Biochemist: The target is an MSMEG_6728 family protein from Actinomycetes, possibly just one domain of it.

Target sequence: MQTFLPVPDLRASARALDSKRLGKQRIETLQIMRALTVPGYGWQHHPAVRMWRGYRPAVMAYQRETCDAWTDRGYADTCLEKTEAALALDPEDAAR

The binder is an antibody Fv, with its heavy chain (HC) and light chain (LC) each numbered sequentially.

Starting design: VH: QVQLVQSGAELKKPGASVKLSCKASGYTFTDYADSWVKQATGQGLEWIGEIGTYDGVTYYNEKFKGRATLTADKSTSTAYMELRSLRSEDSAVYFCARYEFPDESRIWGTGTTVTVSS VL: DIQMTQSPSSLSASVGDRVTITCKASDHVLDFLAWYQQKPGQAPRLLISGISTLQTGVPSRFSGSGTGKDYTLTISSLQPEDFATYYCQQTKGDEETFGGGTKVEIK

Where is the site?

Structural biologist: It spans the target's helical K20, R21, K24, I27 and E28, with loops around W43 and Y75. Every structure and outcome here is a computed prediction, with no assay behind it.

Biochemist: What does Y to Q at HC position 54, in CDR-H2, do?

Structural biologist: Predicted affinity increases greatly. Tyrosine rests against target R73 and G74, whereas glutamine hydrogen-bonds to the R73 backbone. A flexible amide seems to suit that spot better than a ring. This becomes the current lead.

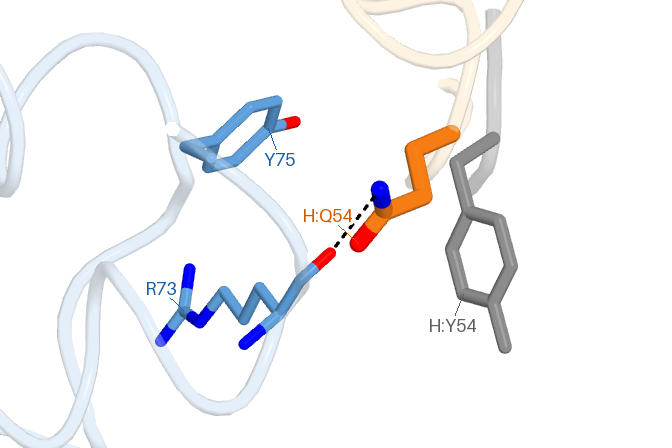
Y to Q at HC position 54 near target R73 and Y75, with the old binder overlaid on the new pose (old side chain gray, new orange, target residues blue). Each close-up shows one of several predicted models, with close polar atoms joined by dashes; the text goes by what most predictions agree on, which may be fewer bonds.

Biochemist: And G to N at HC position 52, in the same loop?

Structural biologist: That is a predicted loss. Glycine makes no steady contact, and asparagine hydrogen-bonds to target Y75. However, HC D55 loses its bond to the target's S19 backbone and HC V57 leaves target D18, so the added side chain may displace the loop.

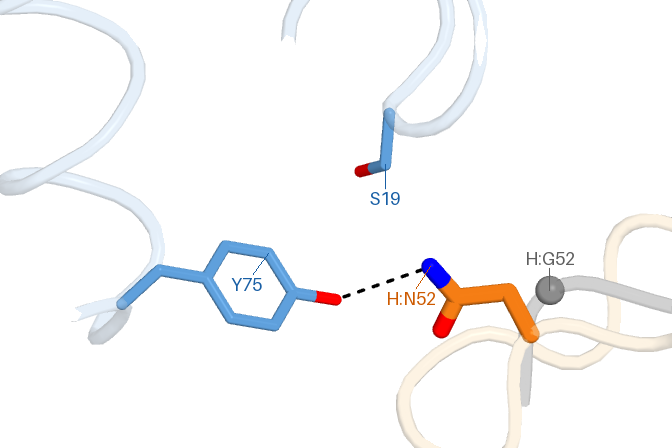
G to N at HC position 52, with target S19 and Y75.

Biochemist: What about D to N at HC position 103, in CDR-H3, with L to H at LC position 30, in CDR-L1?

Structural biologist: Predicted affinity decreases sharply. Neither residue at HC 103 holds a steady contact. LC L30 packs against target E28, W43 and H46; histidine adds a hydrogen bond to H46 but gives up E28. HC D55 also loses the target's S19 backbone. The trial cannot separate the two mutations.

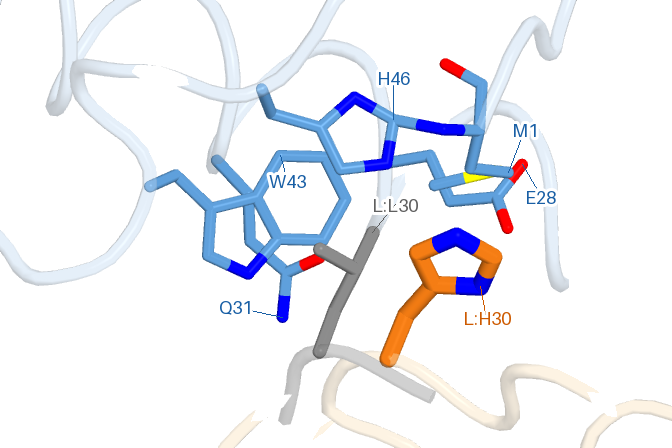
L to H at LC position 30, with target M1, E28, Q31, W43 and H46.

Biochemist: How does P to L at HC position 102, in CDR-H3, fare?

Structural biologist: Predicted affinity is essentially unchanged. Proline touches target I27, while leucine lies against target D77 and T78, apparently an even trade. The current lead keeps proline.

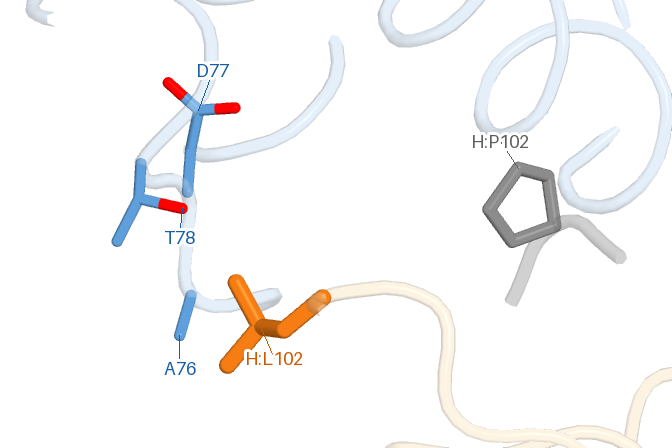
P to L at HC position 102 near target A76, D77 and T78, with the old binder overlaid on the new pose.

Biochemist: And D to K at HC position 55, in CDR-H2?

Structural biologist: A large predicted loss follows. Aspartate bonds to the target's S19 backbone despite sitting near the similarly charged D18. Lysine might seem a better neighbour, but it cannot accept a hydrogen bond, and the site is rich in positive charge. The variant has no reliable pose, so that explanation is tentative.

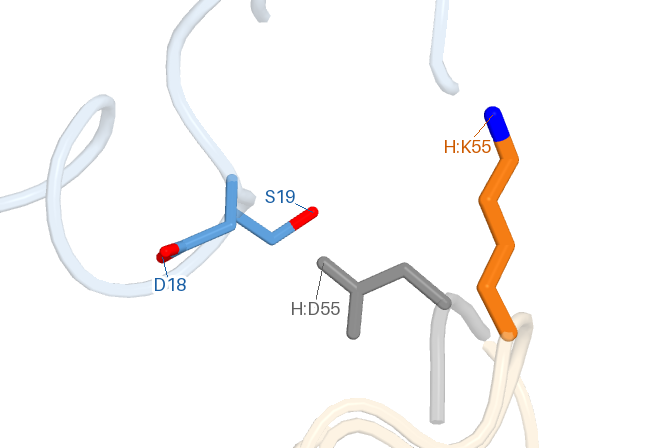
D to K at HC position 55 near target D18 and S19, with the variant overlaid on the earlier design's pose.

Biochemist: What happens with F to N at LC position 32, in CDR-L1?

Structural biologist: Predicted affinity decreases steeply. Phenylalanine covers target K24, I27 and E28 along the helix. Asparagine exchanges that for a hydrogen bond to target Q31, probably too little to replace the buried nonpolar surface. HC D55 and V57 lose contacts too.

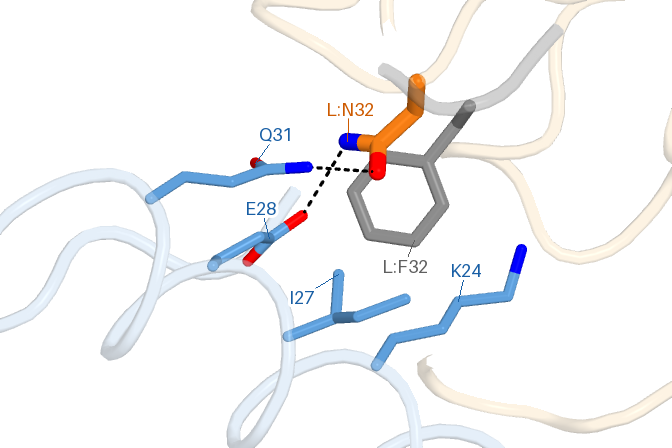
F to N at LC position 32, with target K24, I27, E28 and Q31.

Biochemist: What of L to I at LC position 30 together with G to L at LC position 93, in CDR-L3?

Structural biologist: The pair brings a large predicted loss. In the current lead, LC L30 contacts target E28, W43 and H46, and the LC G93 backbone bonds to target K24. Either altered branching or extra bulk could interfere, but the modelled pose is too uncertain to tell.

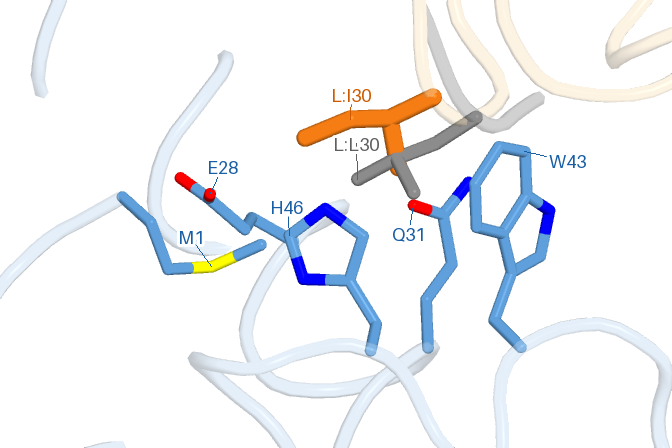
L to I at LC position 30, with target M1, E28, Q31, W43 and H46.

Biochemist: And F to Y at HC position 101, in CDR-H3, with D to E at LC position 31, in CDR-L1?

Structural biologist: These give a predicted gain. Phenylalanine touches target W70, while tyrosine also reaches S19, K20 and Y75. Glutamate keeps aspartate's packing against target Q31 and its bond to Y41, but drops the bond to W43. Tyrosine's wider contact may help, though neither mutation is isolated. Both enter the current lead.

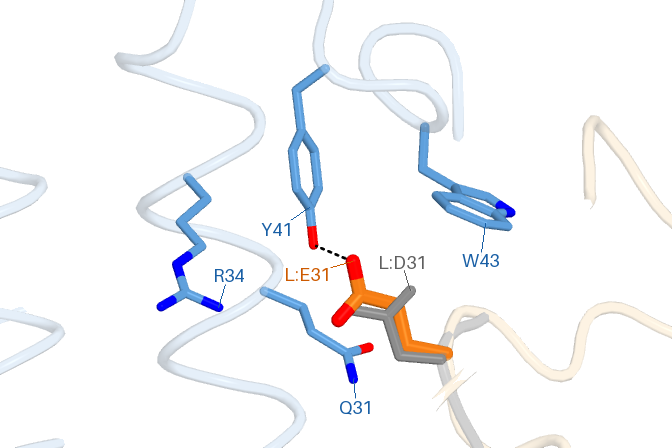
D to E at LC position 31, with target Q31, R34, Y41 and W43.

Biochemist: What does L to K at LC position 30 do?

Structural biologist: There is a large predicted loss. Leucine sits against target W43 and H46, whereas lysine retains only W43, and LC H28 loses H46 as well. A charged tip probably fits this aromatic patch poorly.

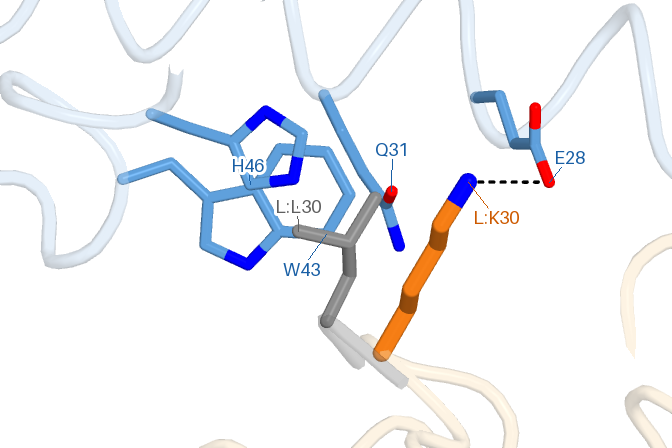
L to K at LC position 30, with target E28, Q31, W43 and H46.

Biochemist: And E to D at HC position 104, in CDR-H3?

Structural biologist: Predicted affinity holds about level. Neither acid contacts the target steadily here, so shortening the side chain seems to matter little. Glutamate stays.

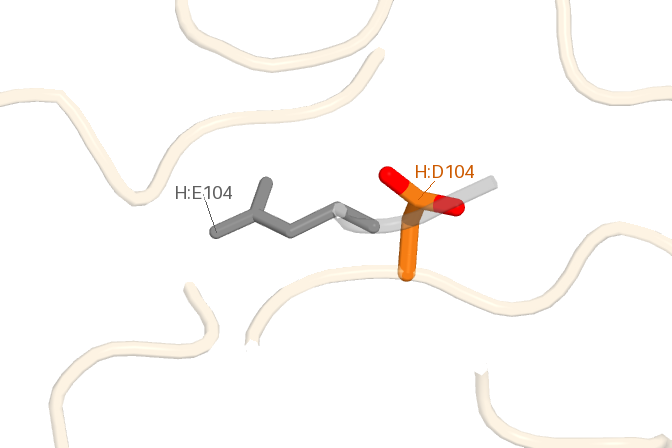
E to D at HC position 104, with no target residue close enough to draw.

Biochemist: What about P to N at HC position 102?

Structural biologist: Predicted affinity increases. In place of proline's contact with target I27, asparagine hydrogen-bonds to target R26 and T78 and to the backbones of A76 and T78. Leucine made no difference here, so polar bonding probably matters more than simply removing proline. Nearby, HC Y99 gains a hydrogen bond and HC E104 a salt bridge to target K24, although LC G93 lets go of it. This is now the current lead.

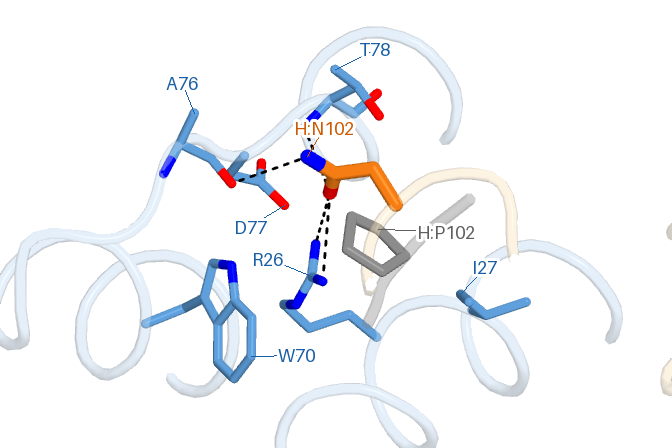
P to N at HC position 102, with target R26, I27, W70, A76, D77 and T78.

Biochemist: How does F to Y at LC position 32 fare?

Structural biologist: It comes out as a predicted loss. Tyrosine still touches target K24 and E28 and bonds to the K24 backbone, but gives up I27 and Q31. HC Y99, Y101 and N102 lose hydrogen bonds too, suggesting that accommodating the hydroxyl shifts the interface.

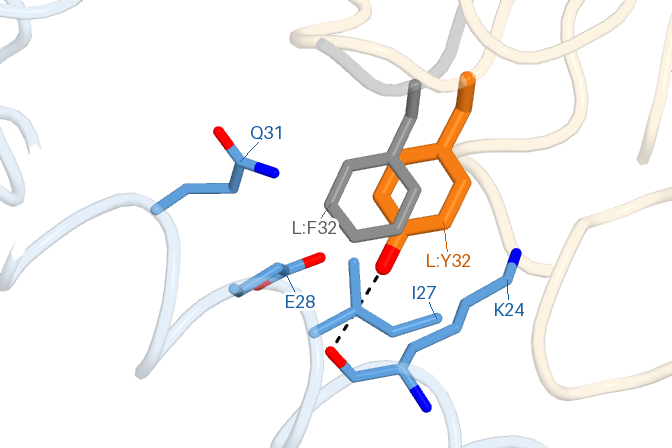
F to Y at LC position 32, with target K24, I27, E28 and Q31.

Biochemist: And L to F at LC position 30?

Structural biologist: Predicted affinity barely moves. Phenylalanine keeps leucine's contacts with target E28, W43 and H46 and adds Q31, I32 and V49. The patch seems to tolerate a larger hydrophobic group, but the contacts don't explain why it gains nothing. Leucine remains.

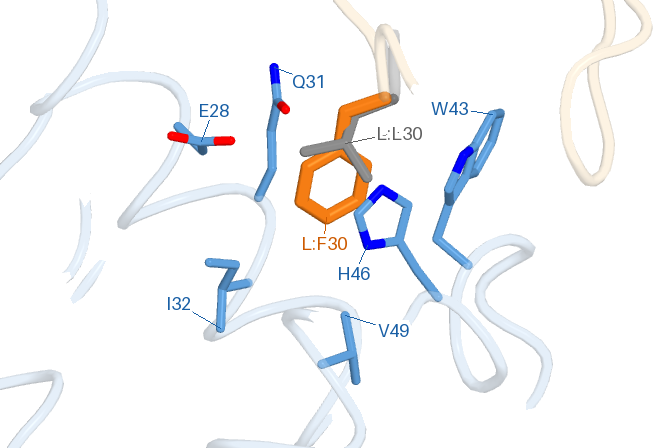
L to F at LC position 30, with target E28, Q31, I32, W43, H46 and V49.

Biochemist: What about D to M at HC position 55 with F to H at LC position 32?

Structural biologist: Together they cause a large predicted loss. Methionine only grazes target S19 and Y75, forfeiting aspartate's bonds to S19. Histidine keeps target K24 and hydrogen-bonds to E28, but leaves I27 and Q31. Either mutation could be responsible.

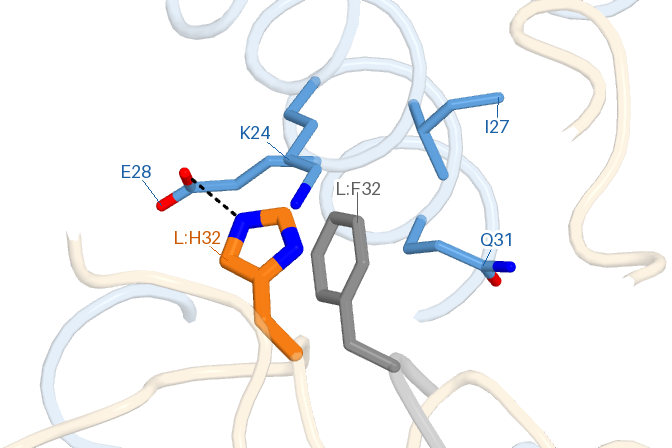
F to H at LC position 32, with target K24, I27, E28 and Q31.

Biochemist: And E to I at LC position 31?

Structural biologist: Predicted affinity decreases. Glutamate lies against target Q31, Y41 and W43, bonding to Y41 and, through its own backbone, to Q31. Isoleucine only packs against Q31. Its side chain cannot accept the Y41 bond, which plausibly contributes.

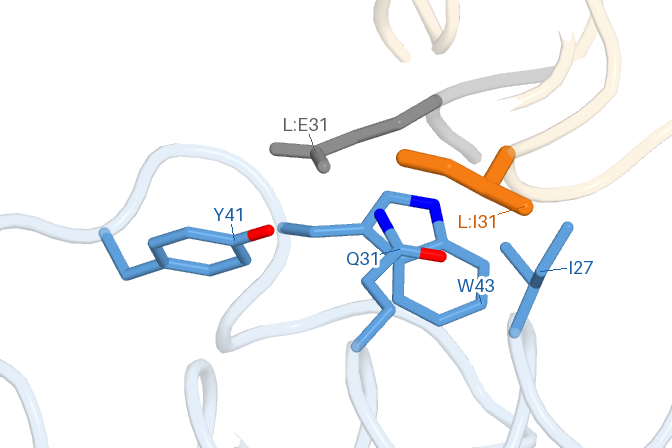
E to I at LC position 31, with target I27, Q31, Y41 and W43.

Biochemist: What does V to I at HC position 57, in CDR-H2, do with Y to N at HC position 101?

Structural biologist: The predicted loss is large. Isoleucine does not hold valine's contact with target D18. Asparagine merely brushes target Y75, whereas tyrosine packs against S19, W70 and Y75 and bonds through its backbone to R26. Losing the ring is a plausible cause, but the effects are entangled.

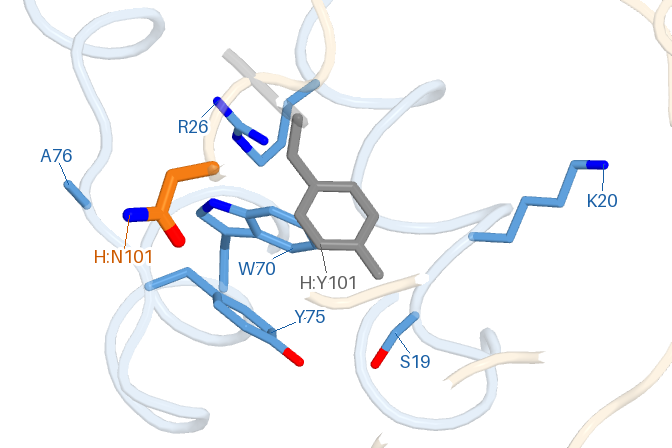
Y to N at HC position 101, with target S19, K20, R26, W70, Y75 and A76.

Biochemist: Which design is best overall?

Structural biologist: The current lead, carrying HC Q54, Y101 and N102 and LC E31. It shows a large predicted gain over the start, with a confidently modelled interface.

Final design: VH: QVQLVQSGAELKKPGASVKLSCKASGYTFTDYADSWVKQATGQGLEWIGEIGTQDGVTYYNEKFKGRATLTADKSTSTAYMELRSLRSEDSAVYFCARYEYNDESRIWGTGTTVTVSS VL: DIQMTQSPSSLSASVGDRVTITCKASDHVLEFLAWYQQKPGQAPRLLISGISTLQTGVPSRFSGSGTGKDYTLTISSLQPEDFATYYCQQTKGDEETFGGGTKVEIK

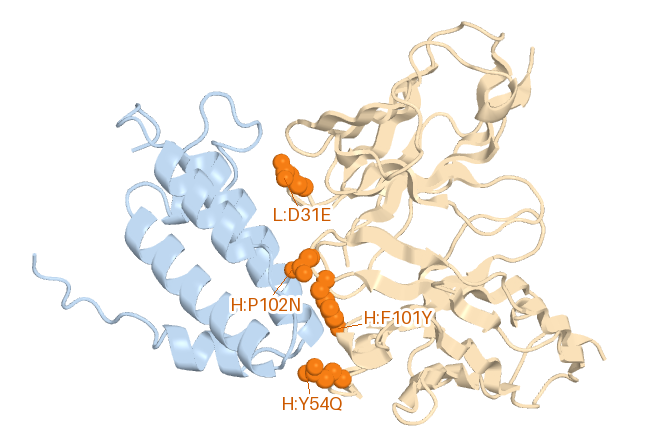
The whole final complex, with the target pale blue, the binder pale orange and side chains that differ from the start as orange spheres.

Biochemist: So what does this target want from a binder?

Structural biologist: The predictions favor acids facing its basic helix: HC E50 and LC E96 at target K20, LC D94 at R21, and HC E104 and LC E96 at K24, though these salt bridges are not tested individually. They favor amides at HC 54 and 102 to bond with the target's R73 to T78 stretch, aspartate at HC 55 for target S19, and an acid at LC 31 for target Y41. For packing, they favor phenylalanine at LC 32 over target I27, leucine or phenylalanine at LC 30 against target W43 and H46, and probably tyrosine at HC 101 against target W70 and Y75.

They argue against lysine at HC 55 or LC 30, asparagine at HC 52, isoleucine at LC 31 and polar replacements at LC 32, where a new hydrogen bond does not appear to repay lost packing.